Interviewer: The target is a Lar family restriction alleviation protein from Gammaproteobacteria.

Target sequence: MTNPICPYCESTSELVKGSVIYPKRPDLADLDMYQCAPCSAYVGCHEGTLKPLGRLANAELRQWKMNVHKVFDPLWRSGAMKRGDAYKALAEEMGIERKDCHVGMFSVDQCKQAYAICKKGALIGALVNNMKSKAVAV

Starting minibinder: QLSLLSILILFLARAYRNKGKLEEIANSLLAGQDPEIQEEFRKYFVAFKFQFENFPEAYTKEGIDELAKKYLTPEEFEEYLREKDQ

Computed backbone of the complex, before any changes:
Amino acid sequence: MTNPICPYCESTSELVKGSVIYPKRPDLADLDMYQCAPCSAYVGCHEGTLKPLGRLANAELRQWKMNVHKVFDPLWRSGAMKRGDAYKALAEEMGIERKDCHVGMFSVDQCKQAYAICKKGALIGALVNNMKSKAVAV
Amino acid sequence: QLSLLSILILFLARAYRNKGKLEEIANSLLAGQDPEIQEEFRKYFVAFKFQFENFPEAYTKEGIDELAKKYLTPEEFEEYLREKDQ
């Protein structure tokens, strides 16, 4: 008995197919997901496994994770910084360890903190400093 | 003979003044630069274009001047002061 516990109501989640959660998304229909239907919470699994990616997330947490990814991921998806360096910079600004800085595991409060850090430009210095370390002589 | 970092900081200063012309500003600053400099800068251009379009208030004139002073050599900083409002 290893199904994750819903953090909102403490009930054991149910393993379902993606078609249950995303009935209009045939591309997701065969995914394995853990759901707590009363809380509208769920989480997917690591590819090819039944291991949950993290804690079940309700709609609010899912939206905040998407908000953070939208404003944070371009720092490294652009190619300007390595993903690990971007996360190291974010962790420093959040006051947490780098190994704990994973957006998929953030609480709503952590997501709000990370979003505010990105929105106020607190990571600009990290981008500039990364460029300085990679500067090509002209 | 602009360094990659000088190009970036001048881009930020000019983009602050005219956020609707980011591509034109980048093209002007990169004109005549080595292809390696152009290609590397384009990665940062993608990141900063996103920032300017979504968080314009994060890029104050004072903040950009402070970045220039902190990271540029004295010669590069004097050039920056002459060129930032172009």

Designer: All structures and binding effects here are computed, not measured in a laboratory.

Interviewer: The first trial puts aspartate in place of the binder's Phe55, a loop residue resting on the target's Val71 and Lys119. What happens?

Designer: It scores below the start, which remains the reference, our best design so far. No reliable binding pose emerges. A short, charged side chain probably cannot replace the ring's nonpolar packing.

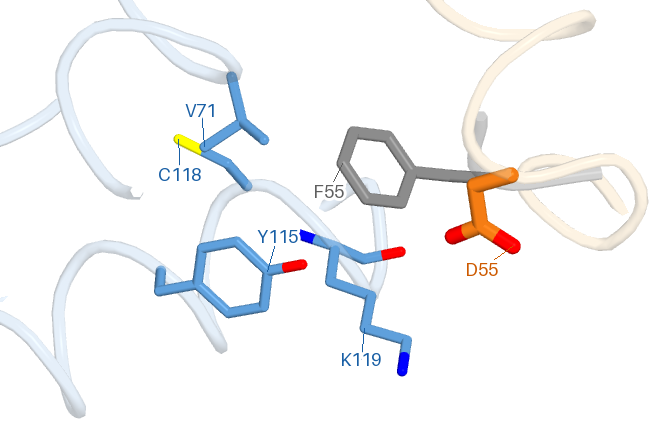
Aspartate (orange) in place of Phe55 (gray), overlaid on the earlier pose, with target Val71, Tyr115, Cys118 and Lys119 in blue. Each close-up shows one of several predicted models, with close polar atoms joined by dashes; only those that persist from model to model count as bonds in the text.

Interviewer: And histidine in place of Phe55, against that same pair?

Designer: This is also a poorer predicted binder, again with an uncertain pose. Histidine keeps a ring, but may be too small and polar.

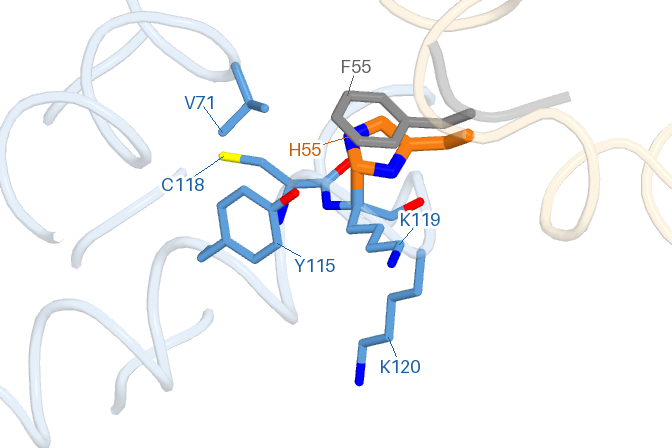
Histidine in place of Phe55, near target Val71, Tyr115 and Lys119.

Interviewer: In the binder's third helix, Ala47 only grazes the target's Pro74, Ser78 and Ala80. What about valine in its place?

Designer: It scores far above the start and becomes the reference. Valine reaches the target's Leu75, probably filling a nonpolar gap. Other contacts appear too, including binder Phe55 against target Tyr115.

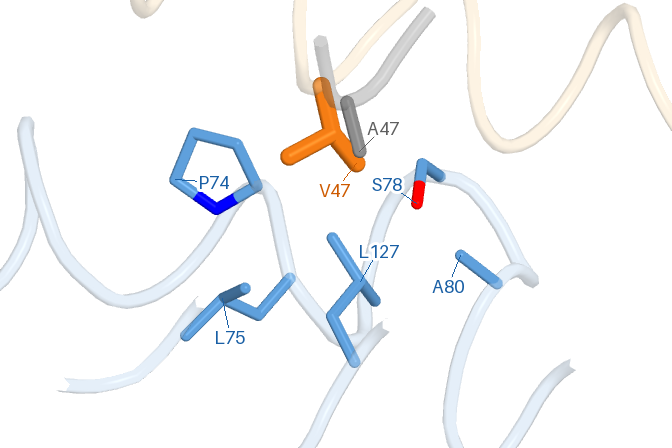
Valine in place of Ala47, with target Pro74, Leu75, Ser78, Ala80 and Leu127.

Interviewer: What about leucine in place of Ile9, which has no consistent target contact from the first helix?

Designer: Predicted binding is essentially unchanged, so isoleucine stays. Leucine finds no lasting partner either.

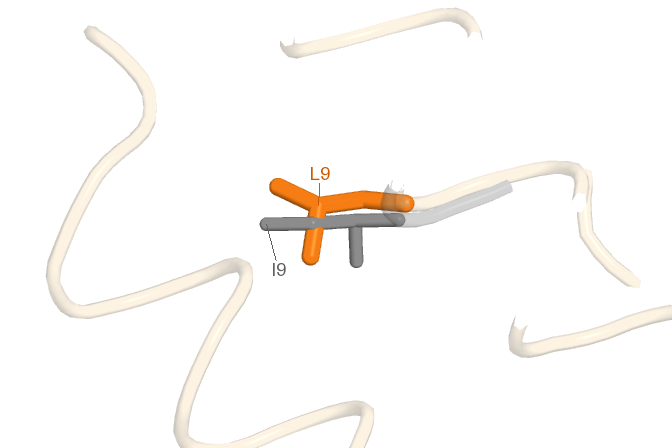
Leucine in place of Ile9, with no target residue close enough to show.

Interviewer: Next is serine in place of Tyr44. This third-helix tyrosine lies against the target's Ala80, Leu127 and Met131, and hydrogen-bonds to Asn130 and the Ala80 backbone.

Designer: That is expected to hurt and is dropped. Serine retains only the Met131 contact. It has a hydroxyl, but apparently lacks the reach and surface to do tyrosine's work.

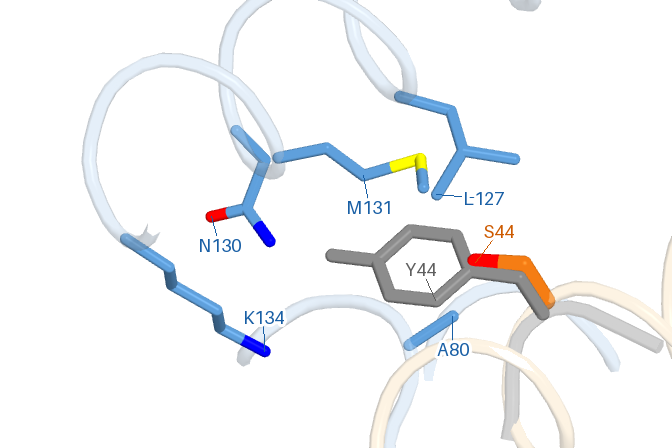
Serine in place of Tyr44, with target Ala80, Leu127, Asn130 and Met131.

Interviewer: And isoleucine in place of Leu8, which meets the target's Met131 from the first helix?

Designer: It scores below the reference. The Met131 contact survives, so the cause is unclear; branching beside the backbone may fit awkwardly here.

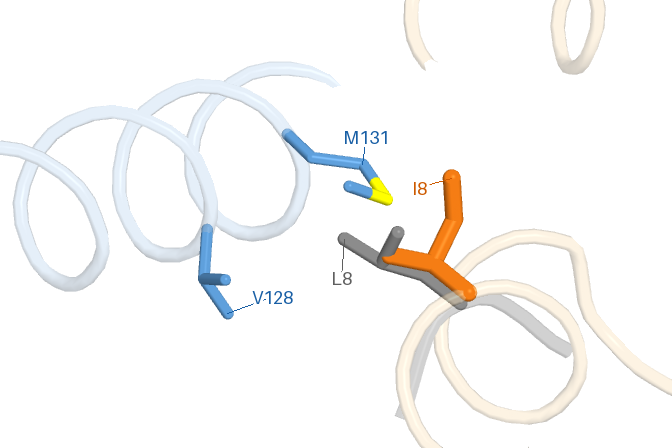
Isoleucine in place of Leu8, beside target Val128 and Met131.

Interviewer: One trial combines proline in place of Lys19, isoleucine in place of Val46 and valine in place of Tyr71. What do the originals touch?

Designer: Lys19, in a loop, has no regular partner. Val46, in the third helix, meets target Ser78, and Tyr71, in the fourth, meets target Val128 and Asn129. The combination scores about level with the reference and is not kept. Isoleucine holds Ser78, while valine keeps Val128 and trades Asn129 for the target's Lys132. Individual effects could be small or could cancel.

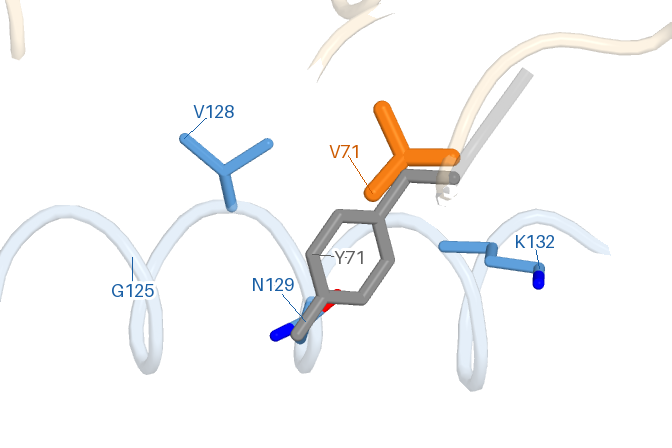
Valine in place of Tyr71, with target Val128, Asn129 and Lys132.

Interviewer: What about threonine in place of Leu5, a first-helix residue leaning on the target's Met131 and Lys132?

Designer: It is expected to make little difference, and the reference stands. Threonine only brushes the target, but binder Tyr71 gains a backbone hydrogen bond with Lys132, perhaps compensating.

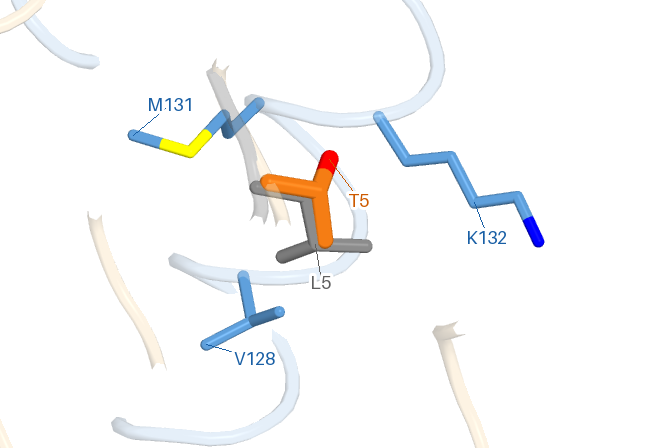
Threonine in place of Leu5, near target Val128, Met131 and Lys132.

Interviewer: And tyrosine in place of Phe50, which rests on the target's Lys70 and Val71 from the third helix?

Designer: That gives a poorer predicted binder, so phenylalanine stays. Tyrosine keeps Val71 but loses Lys70. Its polar hydroxyl may keep the ring from settling as snugly.

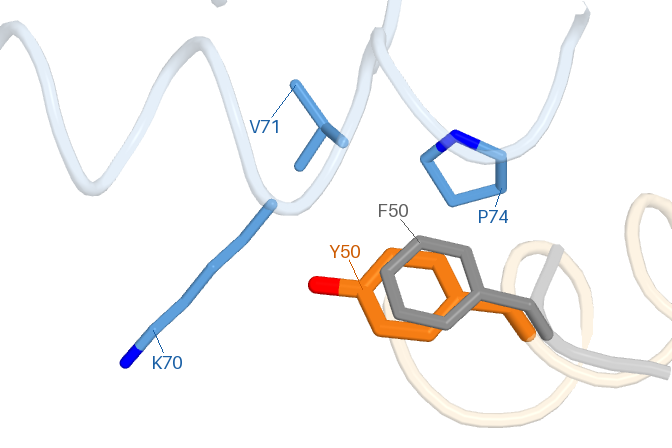
Tyrosine in place of Phe50, with target Lys70, Val71 and Pro74.

Interviewer: Now threonine in place of Leu5 comes with two loop substitutions: serine in place of Asp34, which lacks a stable contact, and phenylalanine in place of Tyr59, which touches target Ile124.

Designer: Together they give a better predicted binder, the new reference. Phe59 keeps Ile124, Ser34 stays unengaged and Thr5 makes only glancing contact. Binder Tyr44 gains a hydrogen bond to the target's Met131 backbone. Threonine alone changes little, suggesting the loop substitutions contribute, but neither can be credited separately.

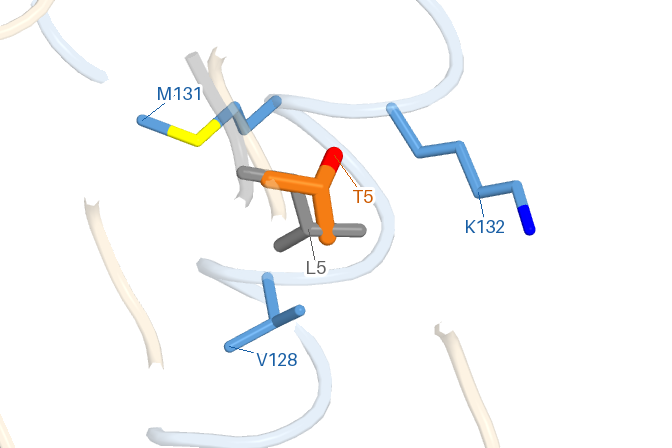
Threonine in place of Leu5, beside target Val128, Met131 and Lys132.

Interviewer: What about glycine in place of Leu8, which still lies against target Met131?

Designer: It is expected to help, and this becomes the reference. Glycine hardly reaches Met131, but binder Phe41 now meets that methionine. Binder Val47 adds target Leu127, and binder Thr5 hydrogen-bonds to the target's Lys132 backbone, although a couple of other contacts go. Removing the side chain may let its neighbours settle closer, which neither leucine nor isoleucine would allow.

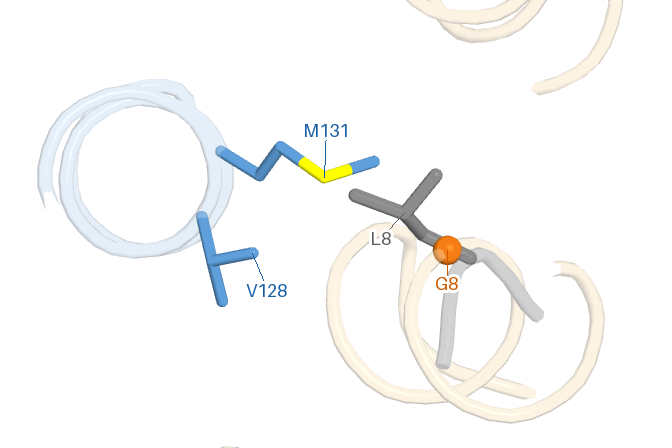
Glycine in place of Leu8, near target Val128 and Met131.

Interviewer: Next come phenylalanine in place of Thr5, valine in place of Tyr44 and aspartate in place of Phe50. On the target, the originals hold the Lys132 backbone, the patch around Ala80 and Met131, and Lys70 with Val71, respectively.

Designer: This scores far below the reference. Phe5 lies against target Val128 and Lys132 without the hydrogen bond, Val44 keeps only Met131, and Asp50 just skims target Lys70 and Pro74. Losing two aromatic anchors is the likely cause, in line with the single substitutions at 44 and 50, though the blame cannot be divided.

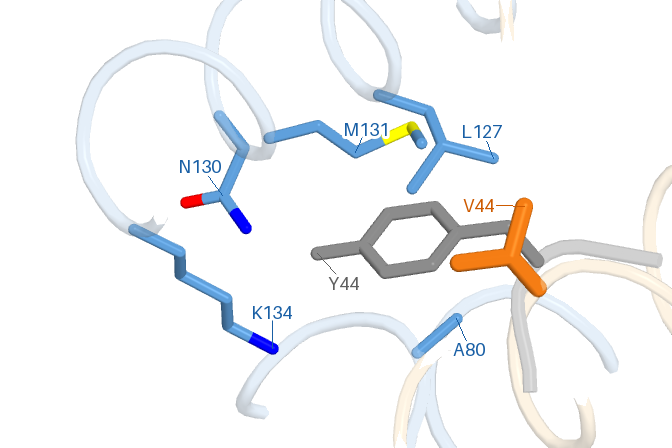
Valine in place of Tyr44, with target Ala80, Leu127, Asn130 and Met131.

Interviewer: And glutamate in place of Phe55, whose ring now covers the target's Val71, Tyr115 and Lys119?

Designer: That is expected to hurt. Glutamate lies along Lys119 and forms a salt bridge with it, but gives up Val71 and Tyr115. Taken with aspartate and histidine, this suggests the site needs nonpolar surface more than a complementary charge.

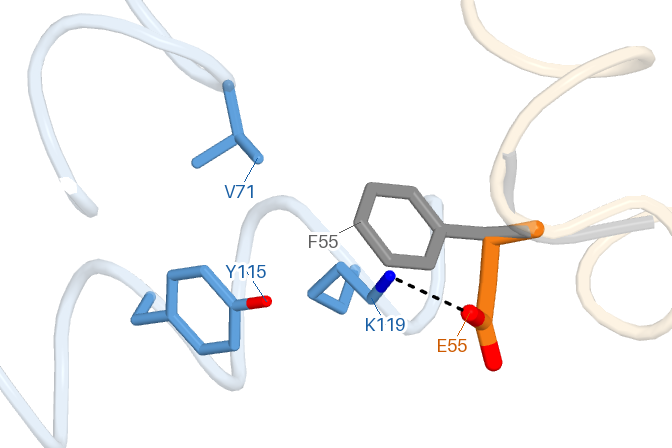
Glutamate in place of Phe55, with target Val71, Tyr115 and Lys119.

Interviewer: Another trial has methionine in place of Leu4, isoleucine in place of Val47 and glutamine in place of Ala58. First-helix Leu4 touches target Met131, Val47 touches target Leu75 and Leu127, and the loop's Ala58 touches target Lys120.

Designer: The result is a poorer predicted binder, and none is kept. Those contacts all survive, with isoleucine adding target Ser78 and glutamine adding target Gly121. Elsewhere, binder Thr5 loses its hydrogen bond and binder Phe48 leaves target Ile124. The extra bulk may disturb the fit.

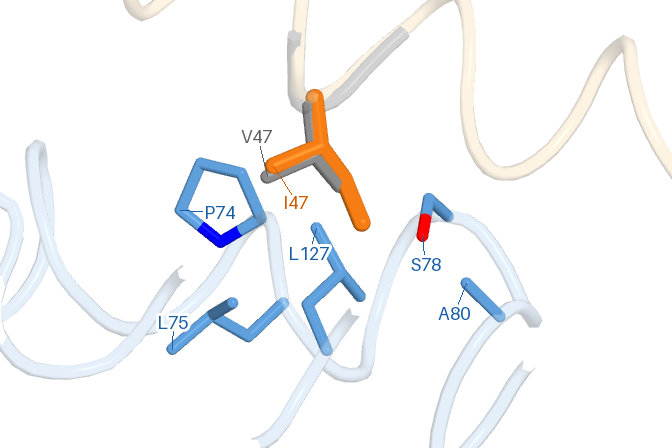
Isoleucine in place of Val47, with target Leu75, Ser78 and Leu127.

Interviewer: Suppose isoleucine in place of Val47 comes with aspartate in place of Thr5 and aspartate in place of Glu40. Thr5 bonds to the target's Lys132 backbone, and third-helix Glu40 forms a salt bridge with target Lys134.

Designer: It scores below the reference. Asp40 loses the bridge, presumably being too short, and Asp5 touches target Met131 and Lys132 without the hydrogen bond. Isoleucine again adds Ser78 while Phe48 loses Ile124. That hints at crowding, but no trial tests isoleucine alone.

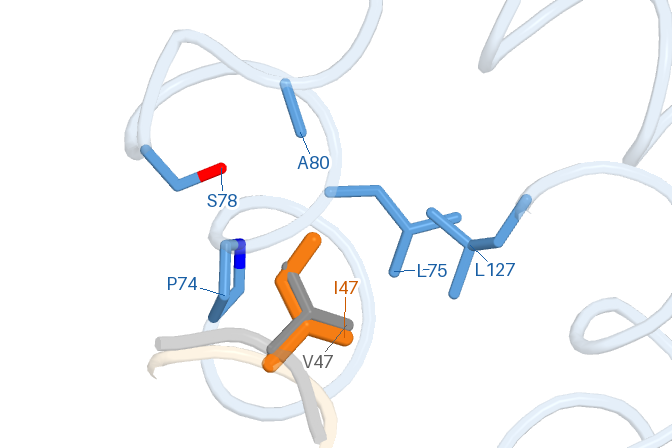
Isoleucine in place of Val47, near target Pro74, Leu75, Ser78, Ala80 and Leu127.

Interviewer: What about lysine in place of Glu36, methionine in place of Gln51 and glutamate in place of Tyr71?

Designer: In the third helix, Glu36 has no lasting partner, while Gln51 hydrogen-bonds to the target backbone at Cys118 and Lys119. Tyr71 bonds to the target's Gly125 backbone and rests on Val128 and Asn129. Predicted binding is about the same, so the reference stands. Methionine cannot keep glutamine's bonds, but Lys36 reaches target Val138, and Glu71 trades the Gly125 bond for one to Asn129 and a salt bridge with target Lys132. Gains and losses may balance.

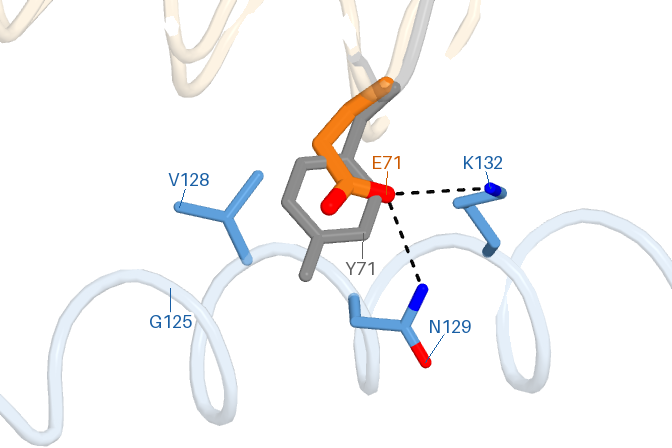
Glutamate in place of Tyr71, with target Gly125, Val128, Asn129 and Lys132.

Interviewer: Which design comes out best overall?

Designer: The one carrying Thr5, Gly8, Ser34, Val47 and Phe59. It scores far above the start, and its interface is predicted with confidence.

Final minibinder: QLSLTSIGILFLARAYRNKGKLEEIANSLLAGQSPEIQEEFRKYFVVFKFQFENFPEAFTKEGIDELAKKYLTPEEFEEYLREKDQ

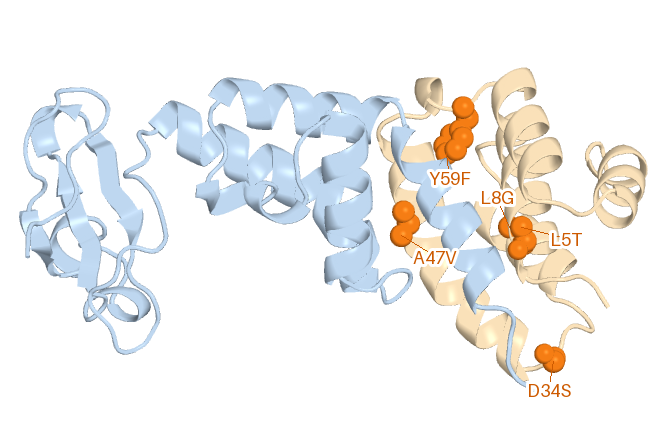
The final complex, with the target pale blue, the binder pale orange and side chains that differ from the start as orange spheres.

Interviewer: So what does this target want from a binder?

Designer: The predictions favor close nonpolar packing, mostly from the binder's third helix and the following loop. Position 47 suits valine, which reaches target Leu75 and Leu127; alanine seems too small, and isoleucine may be too large. Tyrosine at 44 supplies packing and hydrogen bonds around target Ala80, Asn130 and Met131. Phenylalanines at 50 and 55 cover target Val71. Glycine at 8 appears to leave useful room beside Met131, and glutamate at 40 can reach target Lys134, though its separate value is untested.

They disfavor small side chains at 44, isoleucine at 8, and more polar or charged replacements at 50 and 55, even when a salt bridge forms.